Designing a small binder for an IclR family transcriptional regulator

This site, on an IclR family transcriptional regulator from Actinomycetota, mixes two kinds of chemistry. Lysine and arginine side chains stand beside a tyrosine, a histidine and several aliphatic groups, so a binder has to cover nonpolar surface without stranding the neighboring charges. Nothing here was measured: all structures and outcomes come from a model that predicts structure.

Target sequence: MPSSESPTSTPHTLQTVDRALSFLEFVATSDEPPAVKEVAAALQLNLTTSYHLLRTLVARGYLERDDAGRLRLGGGVGTLSHAYLSALDVRHDLTVLVRQINDATNETAFLSTLDGRSVILKELVEGTQPLRVGGLTVGYAGPELRRASGRAVLAFLDDGPRDDIVSRNLRSMPARERESARRTMEEELRRIRDRGFAVDDETSEAGVTGIAAPIFEHAASVYGAIGLVAPTSRVATSHDHYVDVVVDAAQRATQLLGGAATLR

Starting binder: GPAVRVDIDKFNYRQEFEILDTVFDTVDEYKDEDPDVDMSGDLDKGIIRVKANDPALELKVLEVIRERLEKKIAELEAENAAANA

Predicted structure:
Amino acid sequence: MPSSESPTSTPHTLQTVDRALSFLEFVATSDEPPAVKEVAAALQLNLTTSYHLLRTLVARGYLERDDAGRLRLGGGVGTLSHAYLSALDVRHDLTVLVRQINDATNETAFLSTLDGRSVILKELVEGTQPLRVGGLTVGYAGPELRRASGRAVLAFLDDGPRDDIVSRNLRSMPARERESARRTMEEELRRIRDRGFAVDDETSEAGVTGIAAPIFEHAASVYGAIGLVAPTSRVATSHDHYVDVVVDAAQRATQLLGGAATLR
Amino acid sequence: GPAVRVDIDKFNYRQEFEILDTVFDTVDEYKDEDPDVDMSGDLDKGIIRVKANDPALELKVLEVIRERLEKKIAELEAENAAANA
Repeated sequence: MPSSESPTSTPHTLQTVDRALSFLEFVATSDEPPAVKEVAAALQLNLTTSYHLLRTLVARGYLERDDAGRLRLGGGVGTLSHAYLSALDVRHDLTVLVRQINDATNETAFLSTLDGRSVILKELVEGTQPLRVGGLTVGYAGPELRRASGRAVLAFLDDGPRDDIVSRNLRSMPARERESARRTMEEELRRIRDRGFAVDDETSEAGVTGIAAPIFEHAASVYGAIGLVAPTSRVATSHDHYVDVVVDAAQRATQLLGGAATLR
Repeated sequence: GPAVRVDIDKFNYRQEFEILDTVFDTVDEYKDEDPDVDMSGDLDKGIIRVKANDPALELKVLEVIRERLEKKIAELEAENAAANA
């Protein structure tokens, strides 16, 4: 076998098109905005060729330059990304992952999404065992602090939006109790960020445990959460298996959405 | 063959863009007359040449480039002198 290369044949391509795409991709994946000379060196192109490519990519809106003469993606990339995501049947593809959790555990599985400042149940596959969690309805937007899905989302939200949701959820408490409740919540959210999943251990309903992991879209923005709810006794017996199934599904959902988990 | 020479390495990245835009924008002005007119030099060496279907056009465009670059470079050198004052 050759070294690390997989295919034994590759279609012939148009060199100029390959170079333009490579130029664009290098800029897209750079940690810092590069200069033309840096891109040219990385792609083993001379400056004349590199400038011709740059002028085309700028004219087409895929690259732009900043005031220091460094390069970043232009708005044309945003247009392409929007068109791609609009055509993607996200609902169907994510429903497959919810069913995979149900298939692997026989428990009620779900997907919830962040819509504005609310975490809303969007997909539900009821468990198959005689004793199972039921009574959930698509569209449910209960208190985020009490549900595994809500906690998973809150753990990875930016401070502003997170503080707004937390304050709303704590409003029904006496003012004296809010600071202690907020501190306790922040500790739990930190643990969720560290381990990658949230647990609702009978907080929303006695006898019921929820497990959820966050899912991310582009720019590492939290999109929602995927998970399961089950009788607490079964979660206690199968905890590691249920966590593994949920976290794996969340990673796959994040890949579908073009995202990545953010360290916060 | 005829060429204009610029020491591009003495300028920062923004100033380099201003120099190179001057060159390519000038060439673009003549593309209605000759769609094949293009910059043909070696920018890594600071060498600017013009290729066109008519050698007379090559010289004409190169001379316009030379005139415009002299003005642009004078502006950028003045900018650099003021920044160091």

The binder lays its first helix across the target's Tyr51, Arg55 and Arg65, while its second strand and the following loop run past the target's Leu47, Thr48 and His52. Each mutant is made from the best design so far and compared with it.

We begin with G41S, at a binder loop glycine that only grazes the target's Thr48. The mutation is predicted to destabilize the complex. Ser41 does hydrogen bond to Thr48, but the loop may need glycine's backbone freedom more than it needs that bond.

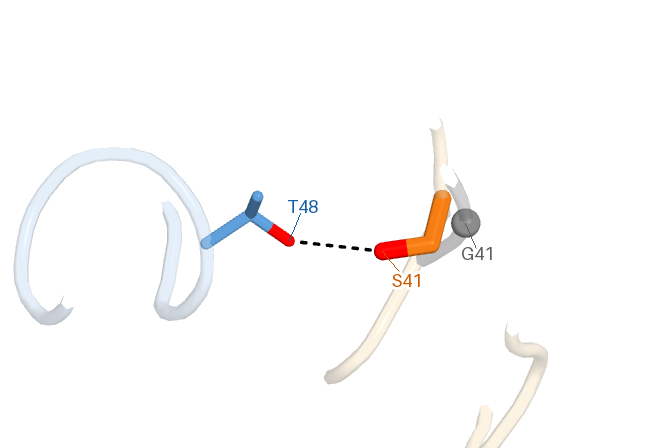
G41S beside the target's Thr48, with the old side chain in gray, the new one in orange and target residues in blue. Each close-up shows one of several predicted models, with close polar atoms joined by dashes; only those that persist from model to model count as bonds in the text.

D21S shortens an aspartate on the binder's first helix that hydrogen bonds to the target's Tyr51 and forms salt bridges with Arg55 and Arg65. This mutant is inferior by the score. Ser21 finds no lasting partner, and the binder's Phe17 slips off the target's Val36 and Gly69. A new backbone hydrogen bond from the binder's Arg14 to the target's Ala68 apparently cannot make up for the lost charge pairing.

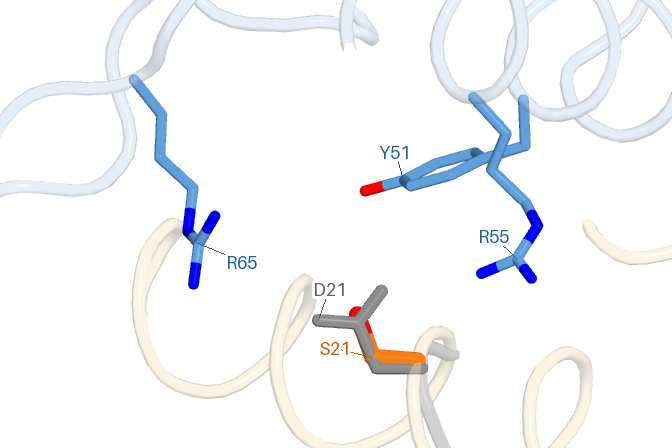
D21S with the target's Tyr51, Arg55 and Arg65.

D42Y puts an aromatic ring in the binder's loop, where Asp42 brushes the target's Thr48. It is predicted to destabilize the complex severely. No reliable pose emerges, so contacts cannot explain the result, though a bulky residue might distort the loop.

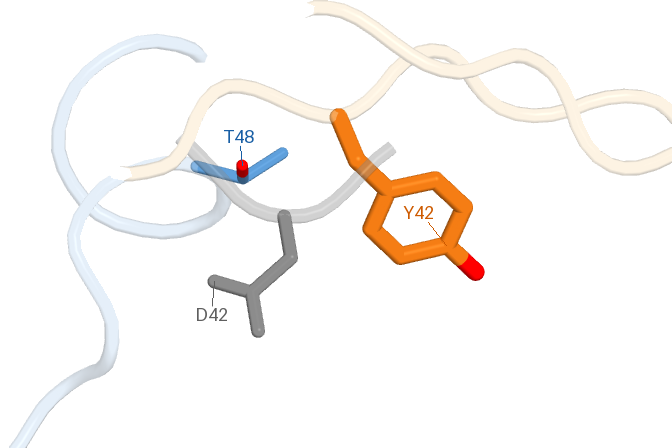
D42Y near the target's Thr48.

F24M replaces a helical phenylalanine of the binder that rests against the target's Tyr51, His52 and Arg55. The score is essentially unchanged. Met24 keeps Tyr51 and Arg55 but lets go of His52, suggesting that the ring is dispensable. Phe24 stays for now.

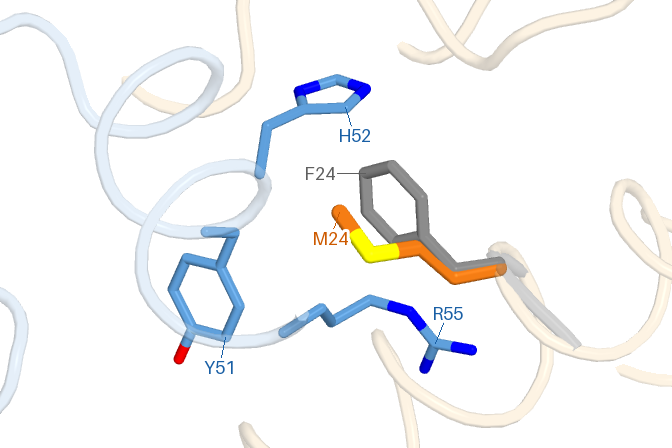
F24M with the target's Tyr51, His52 and Arg55.

R14E reverses a charge on the binder's helix, where Arg14 lightly touches the target's loop at Asp67 and Ala68, along with Gly69. The result is inferior by the score. The pose shifts, leaving Glu14 just within reach of the target's Ala35. The binder's Tyr13 moves from Ala35 and Gly69 to Val36, Lys37 and Ala40, and its Asp9 loses a salt bridge to Lys37. Repulsion from Asp67 is a plausible cause.

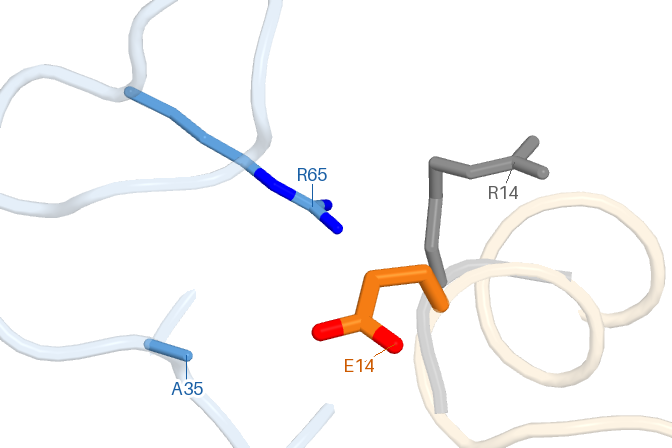
R14E with the target's Ala35 and Arg65, the old binder laid onto the new pose.

D9N neutralizes the binder loop aspartate that pairs with the target's Lys37. Predicted stability hardly moves. Asn9 hydrogen bonds to the same lysine, so a neutral polar partner seems sufficient, but the design retains Asp9.

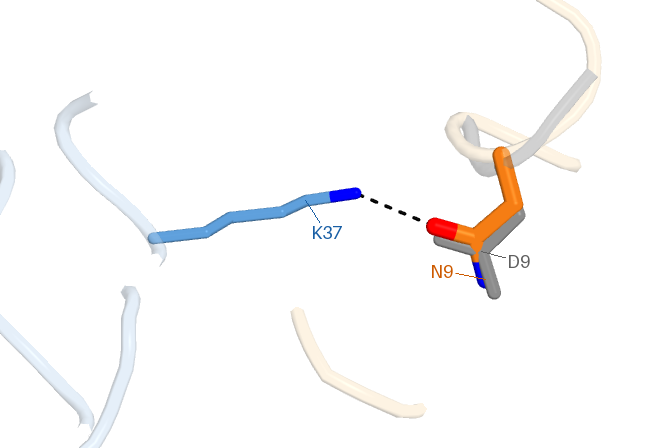
D9N with the target's Lys37.

R14K returns to the binder arginine that skims the target's Asp67, Ala68 and Gly69. The mutant is level by the score and is not kept. Lys14 makes the same glancing contacts. Taken with the glutamate result, this suggests that charge matters more here than side-chain shape.

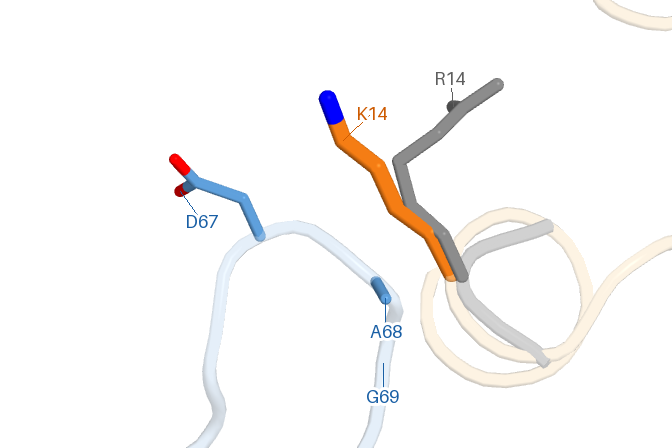
R14K with the target's Asp67, Ala68 and Gly69.

E16L, F17H and E70Q come together. The binder's Glu16 lies against the target's Lys37 in a salt bridge, and its Phe17 nestles among Val36, Tyr51, Leu54, Arg65, Gly69 and Leu71. Glu70, on the binder's second helix, has no persistent target contact. The combination makes no clear difference to the score and is set aside. Leu16 leans on Tyr51, while His17 touches Tyr51, Arg65 and Gly69, hydrogen bonding to Tyr51 and the Gly69 backbone. Gln70 stays out of the interface. Gains and losses may be canceling.

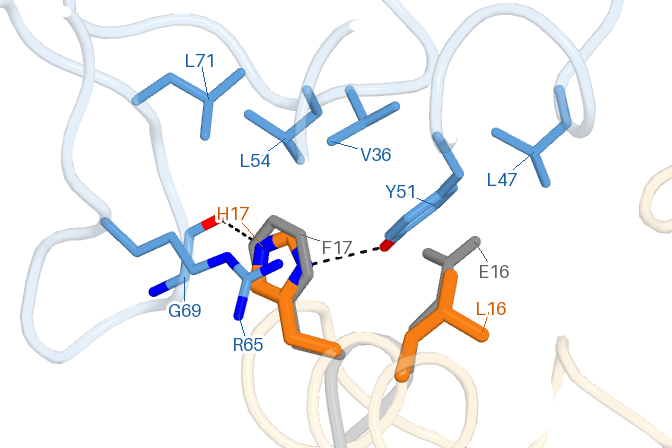
F17H and E16L with the target's Val36, Leu47, Tyr51, Leu54, Arg65, Gly69 and Leu71.

D38I changes an aspartate on the binder's second strand that scarcely reaches the target's His52. The mutation is predicted to stabilize the complex, and this becomes the best design so far. Ile38 sits against His52, and the binder's Met39 gains a backbone hydrogen bond to that histidine. Isoleucine favors strand conformations, so it may both cover the ring and steady the neighboring backbone.

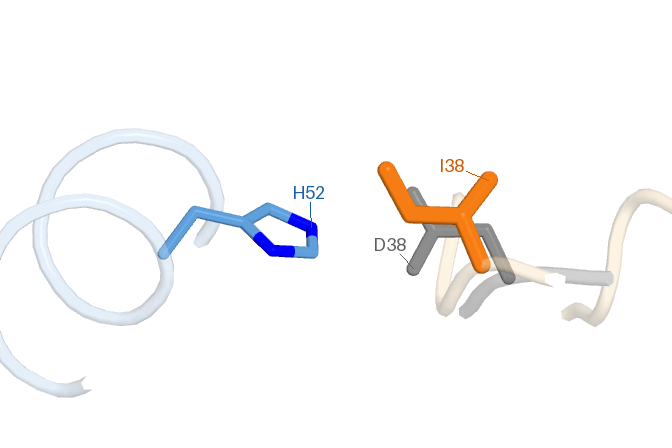
D38I with the target's His52.

The next mutant combines D21Y, M39L and D44A. In this background the binder's Asp21 pairs with the target's Arg55 and Arg65, Met39 makes its backbone bond to His52, and Asp44 contacts Leu47 and hydrogen bonds to its backbone. The mutant is far inferior by the score, with no dependable pose. Losing Asp21 is a reasonable suspect, given D21S, but the three mutations cannot be separated.

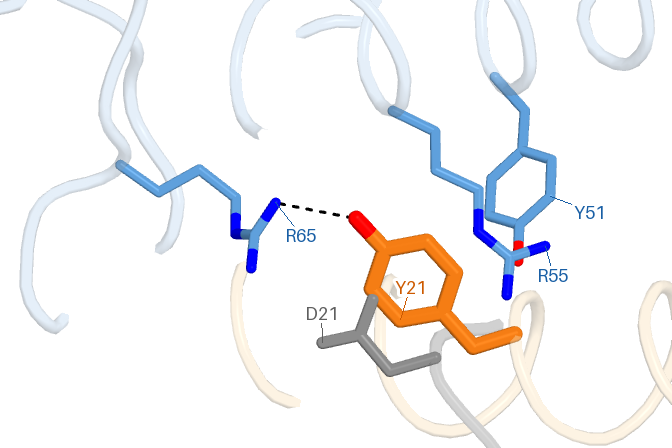
D21Y with the target's Tyr51, Arg55 and Arg65.

F17H is now tested alone, with Ile38 in place. The binder's Phe17 still contacts the target's Val36, Tyr51, Leu54, Arg65, Gly69 and Leu71. This mutant is superior by the score and is carried forward. His17 gives up the aliphatic contacts, keeps Tyr51, Arg65 and Gly69, and hydrogen bonds to the Gly69 backbone. A polar ring may suit a hollow bordered by arginine and exposed backbone. The earlier triple mutant could have masked this benefit, though it also lacked Ile38.

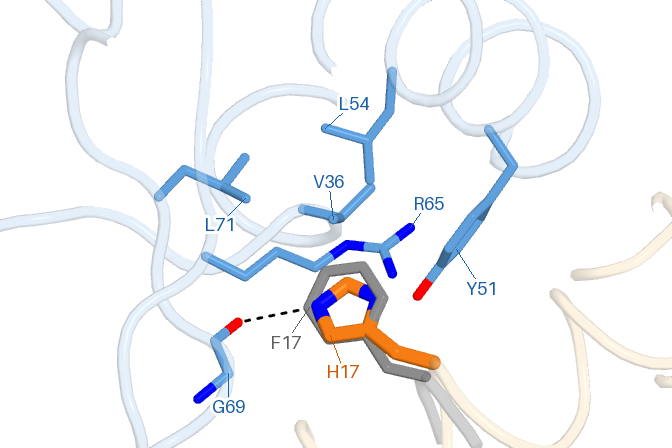
F17H with the target's Val36, Tyr51, Leu54, Arg65, Gly69 and Leu71.

E16N, L20Y and D44E follow as a group. The binder's Glu16 now pairs with the target's Lys37 and also touches and hydrogen bonds to Tyr51. Leu20 rests on Tyr51, and Asp44 holds the Leu47 backbone. Together the mutations are predicted to destabilize the complex greatly. Asn16 has no stable contact, Tyr20 still meets Tyr51, and Glu44 touches Leu47 without the hydrogen bond. The binder's Asp9 also parts from Lys37. The accumulated polar losses may be responsible, but no single mutation is isolated.

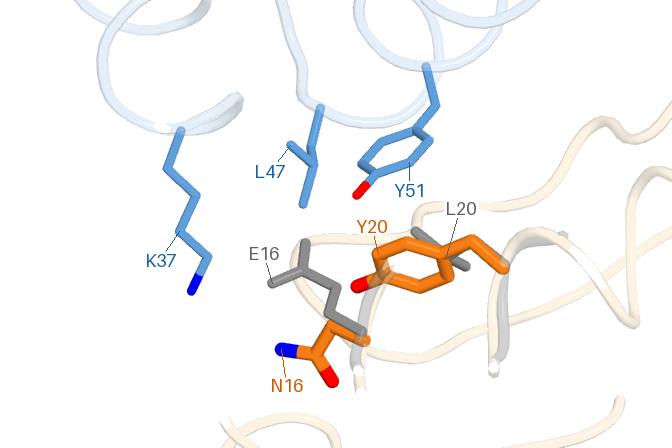
E16N and L20Y with the target's Lys37, Leu47 and Tyr51.

Y13E, H17A and F24L remove three rings from the binder's helix. Tyr13 lies on the target's Ala35, Gly69 and Arg70, His17 fills its hollow and bonds to Gly69, and Phe24 covers Tyr51, His52 and Arg55. By the score, this mutant is much inferior. Glu13 touches Ala35 and forms a salt bridge with Arg70, but Ala17 retains only Arg65, and Leu24 only Arg55. The binder's Arg14 gains contact and a backbone bond with Ala68, and its Met39 settles against His52. Losing the histidine may outweigh these gains, although it is not tested separately.

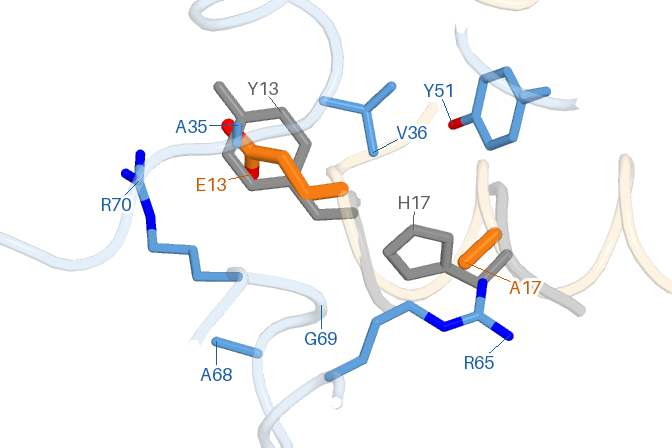
Y13E and H17A with the target's Ala35, Val36, Tyr51, Arg65, Ala68, Gly69 and Arg70.

Y13D, E16V and F24M also alter the binder's helix. They replace Tyr13 on the target's Ala35, Gly69 and Arg70, Glu16 on Lys37 and Tyr51, and Phe24 on Tyr51, His52 and Arg55. The set is predicted to stabilize the complex and is adopted. Asp13 touches Gly69, Val16 only brushes Tyr51, and Met24 lies against Arg55 with a backbone hydrogen bond to it. The binder's Met39 gains packing on His52, while its His17 leaves Tyr51. These contacts do not readily explain the gain, and F24M alone was neutral in an earlier background, so the credit belongs to the group.

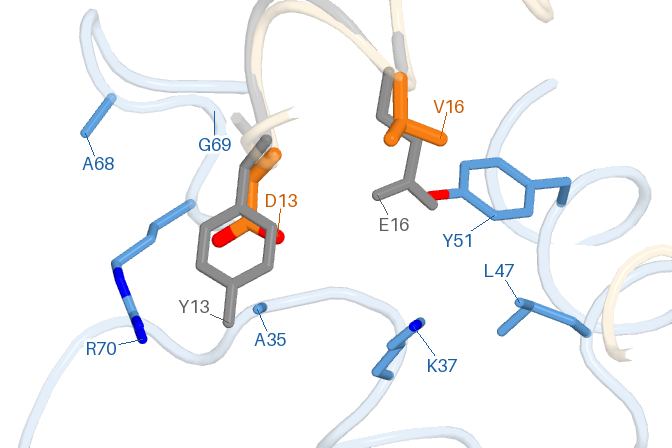
Y13D and E16V with the target's Ala35, Lys37, Leu47, Tyr51, Ala68, Gly69 and Arg70.

S40A removes a hydroxyl from the binder's second strand, where Ser40 makes only faint contact with the target's Thr48. The score stays about where it was. Ala40 is equally peripheral, so the hydroxyl probably contributes little, and the serine remains.

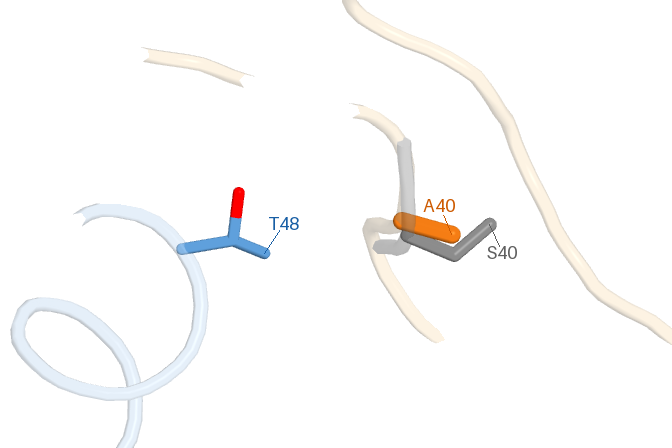
S40A beside the target's Thr48.

The best design overall carries Y13D, E16V, F17H, F24M and D38I. It is far superior to the start by the score, and its interface is predicted with confidence.

Final binder: GPAVRVDIDKFNDRQVHEILDTVMDTVDEYKDEDPDVIMSGDLDKGIIRVKANDPALELKVLEVIRERLEKKIAELEAENAAANA

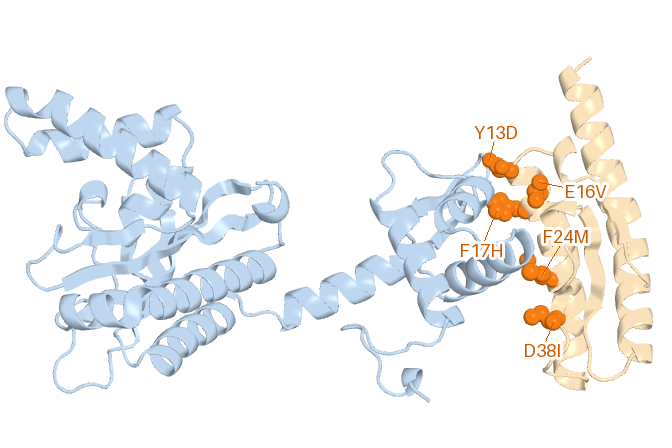
The whole final complex, with the target in pale blue, the binder in pale orange and the side chains that differ from the start as orange spheres.

The predictions favor a binder that meets the target's basic residues with acids: Asp21 for Arg55 and Arg65, supported by Asp25 and Asp28 at Arg55. Lys37 accepts either aspartate or asparagine at binder position 9. Position 17 prefers histidine, which bonds to the target's Gly69 backbone, over phenylalanine. Nonpolar side chains suit the target's rings, with Leu20 on Tyr51 and Ile38 and Met39 on His52, while position 24 takes methionine or phenylalanine. The binder's Gly41, Leu43 and Asp44 hold the target's Leu47 and Thr48 through packing and hydrogen bonds involving the backbone.

The predictions argue against removing the acid at binder position 21, placing one at 14, or introducing serine at 41 or tyrosine at 42. The binder's Tyr13 and Glu16 look replaceable, but only certain combinations are favored, and an added hydrogen bond or salt bridge does not by itself promise a more stable modelled complex.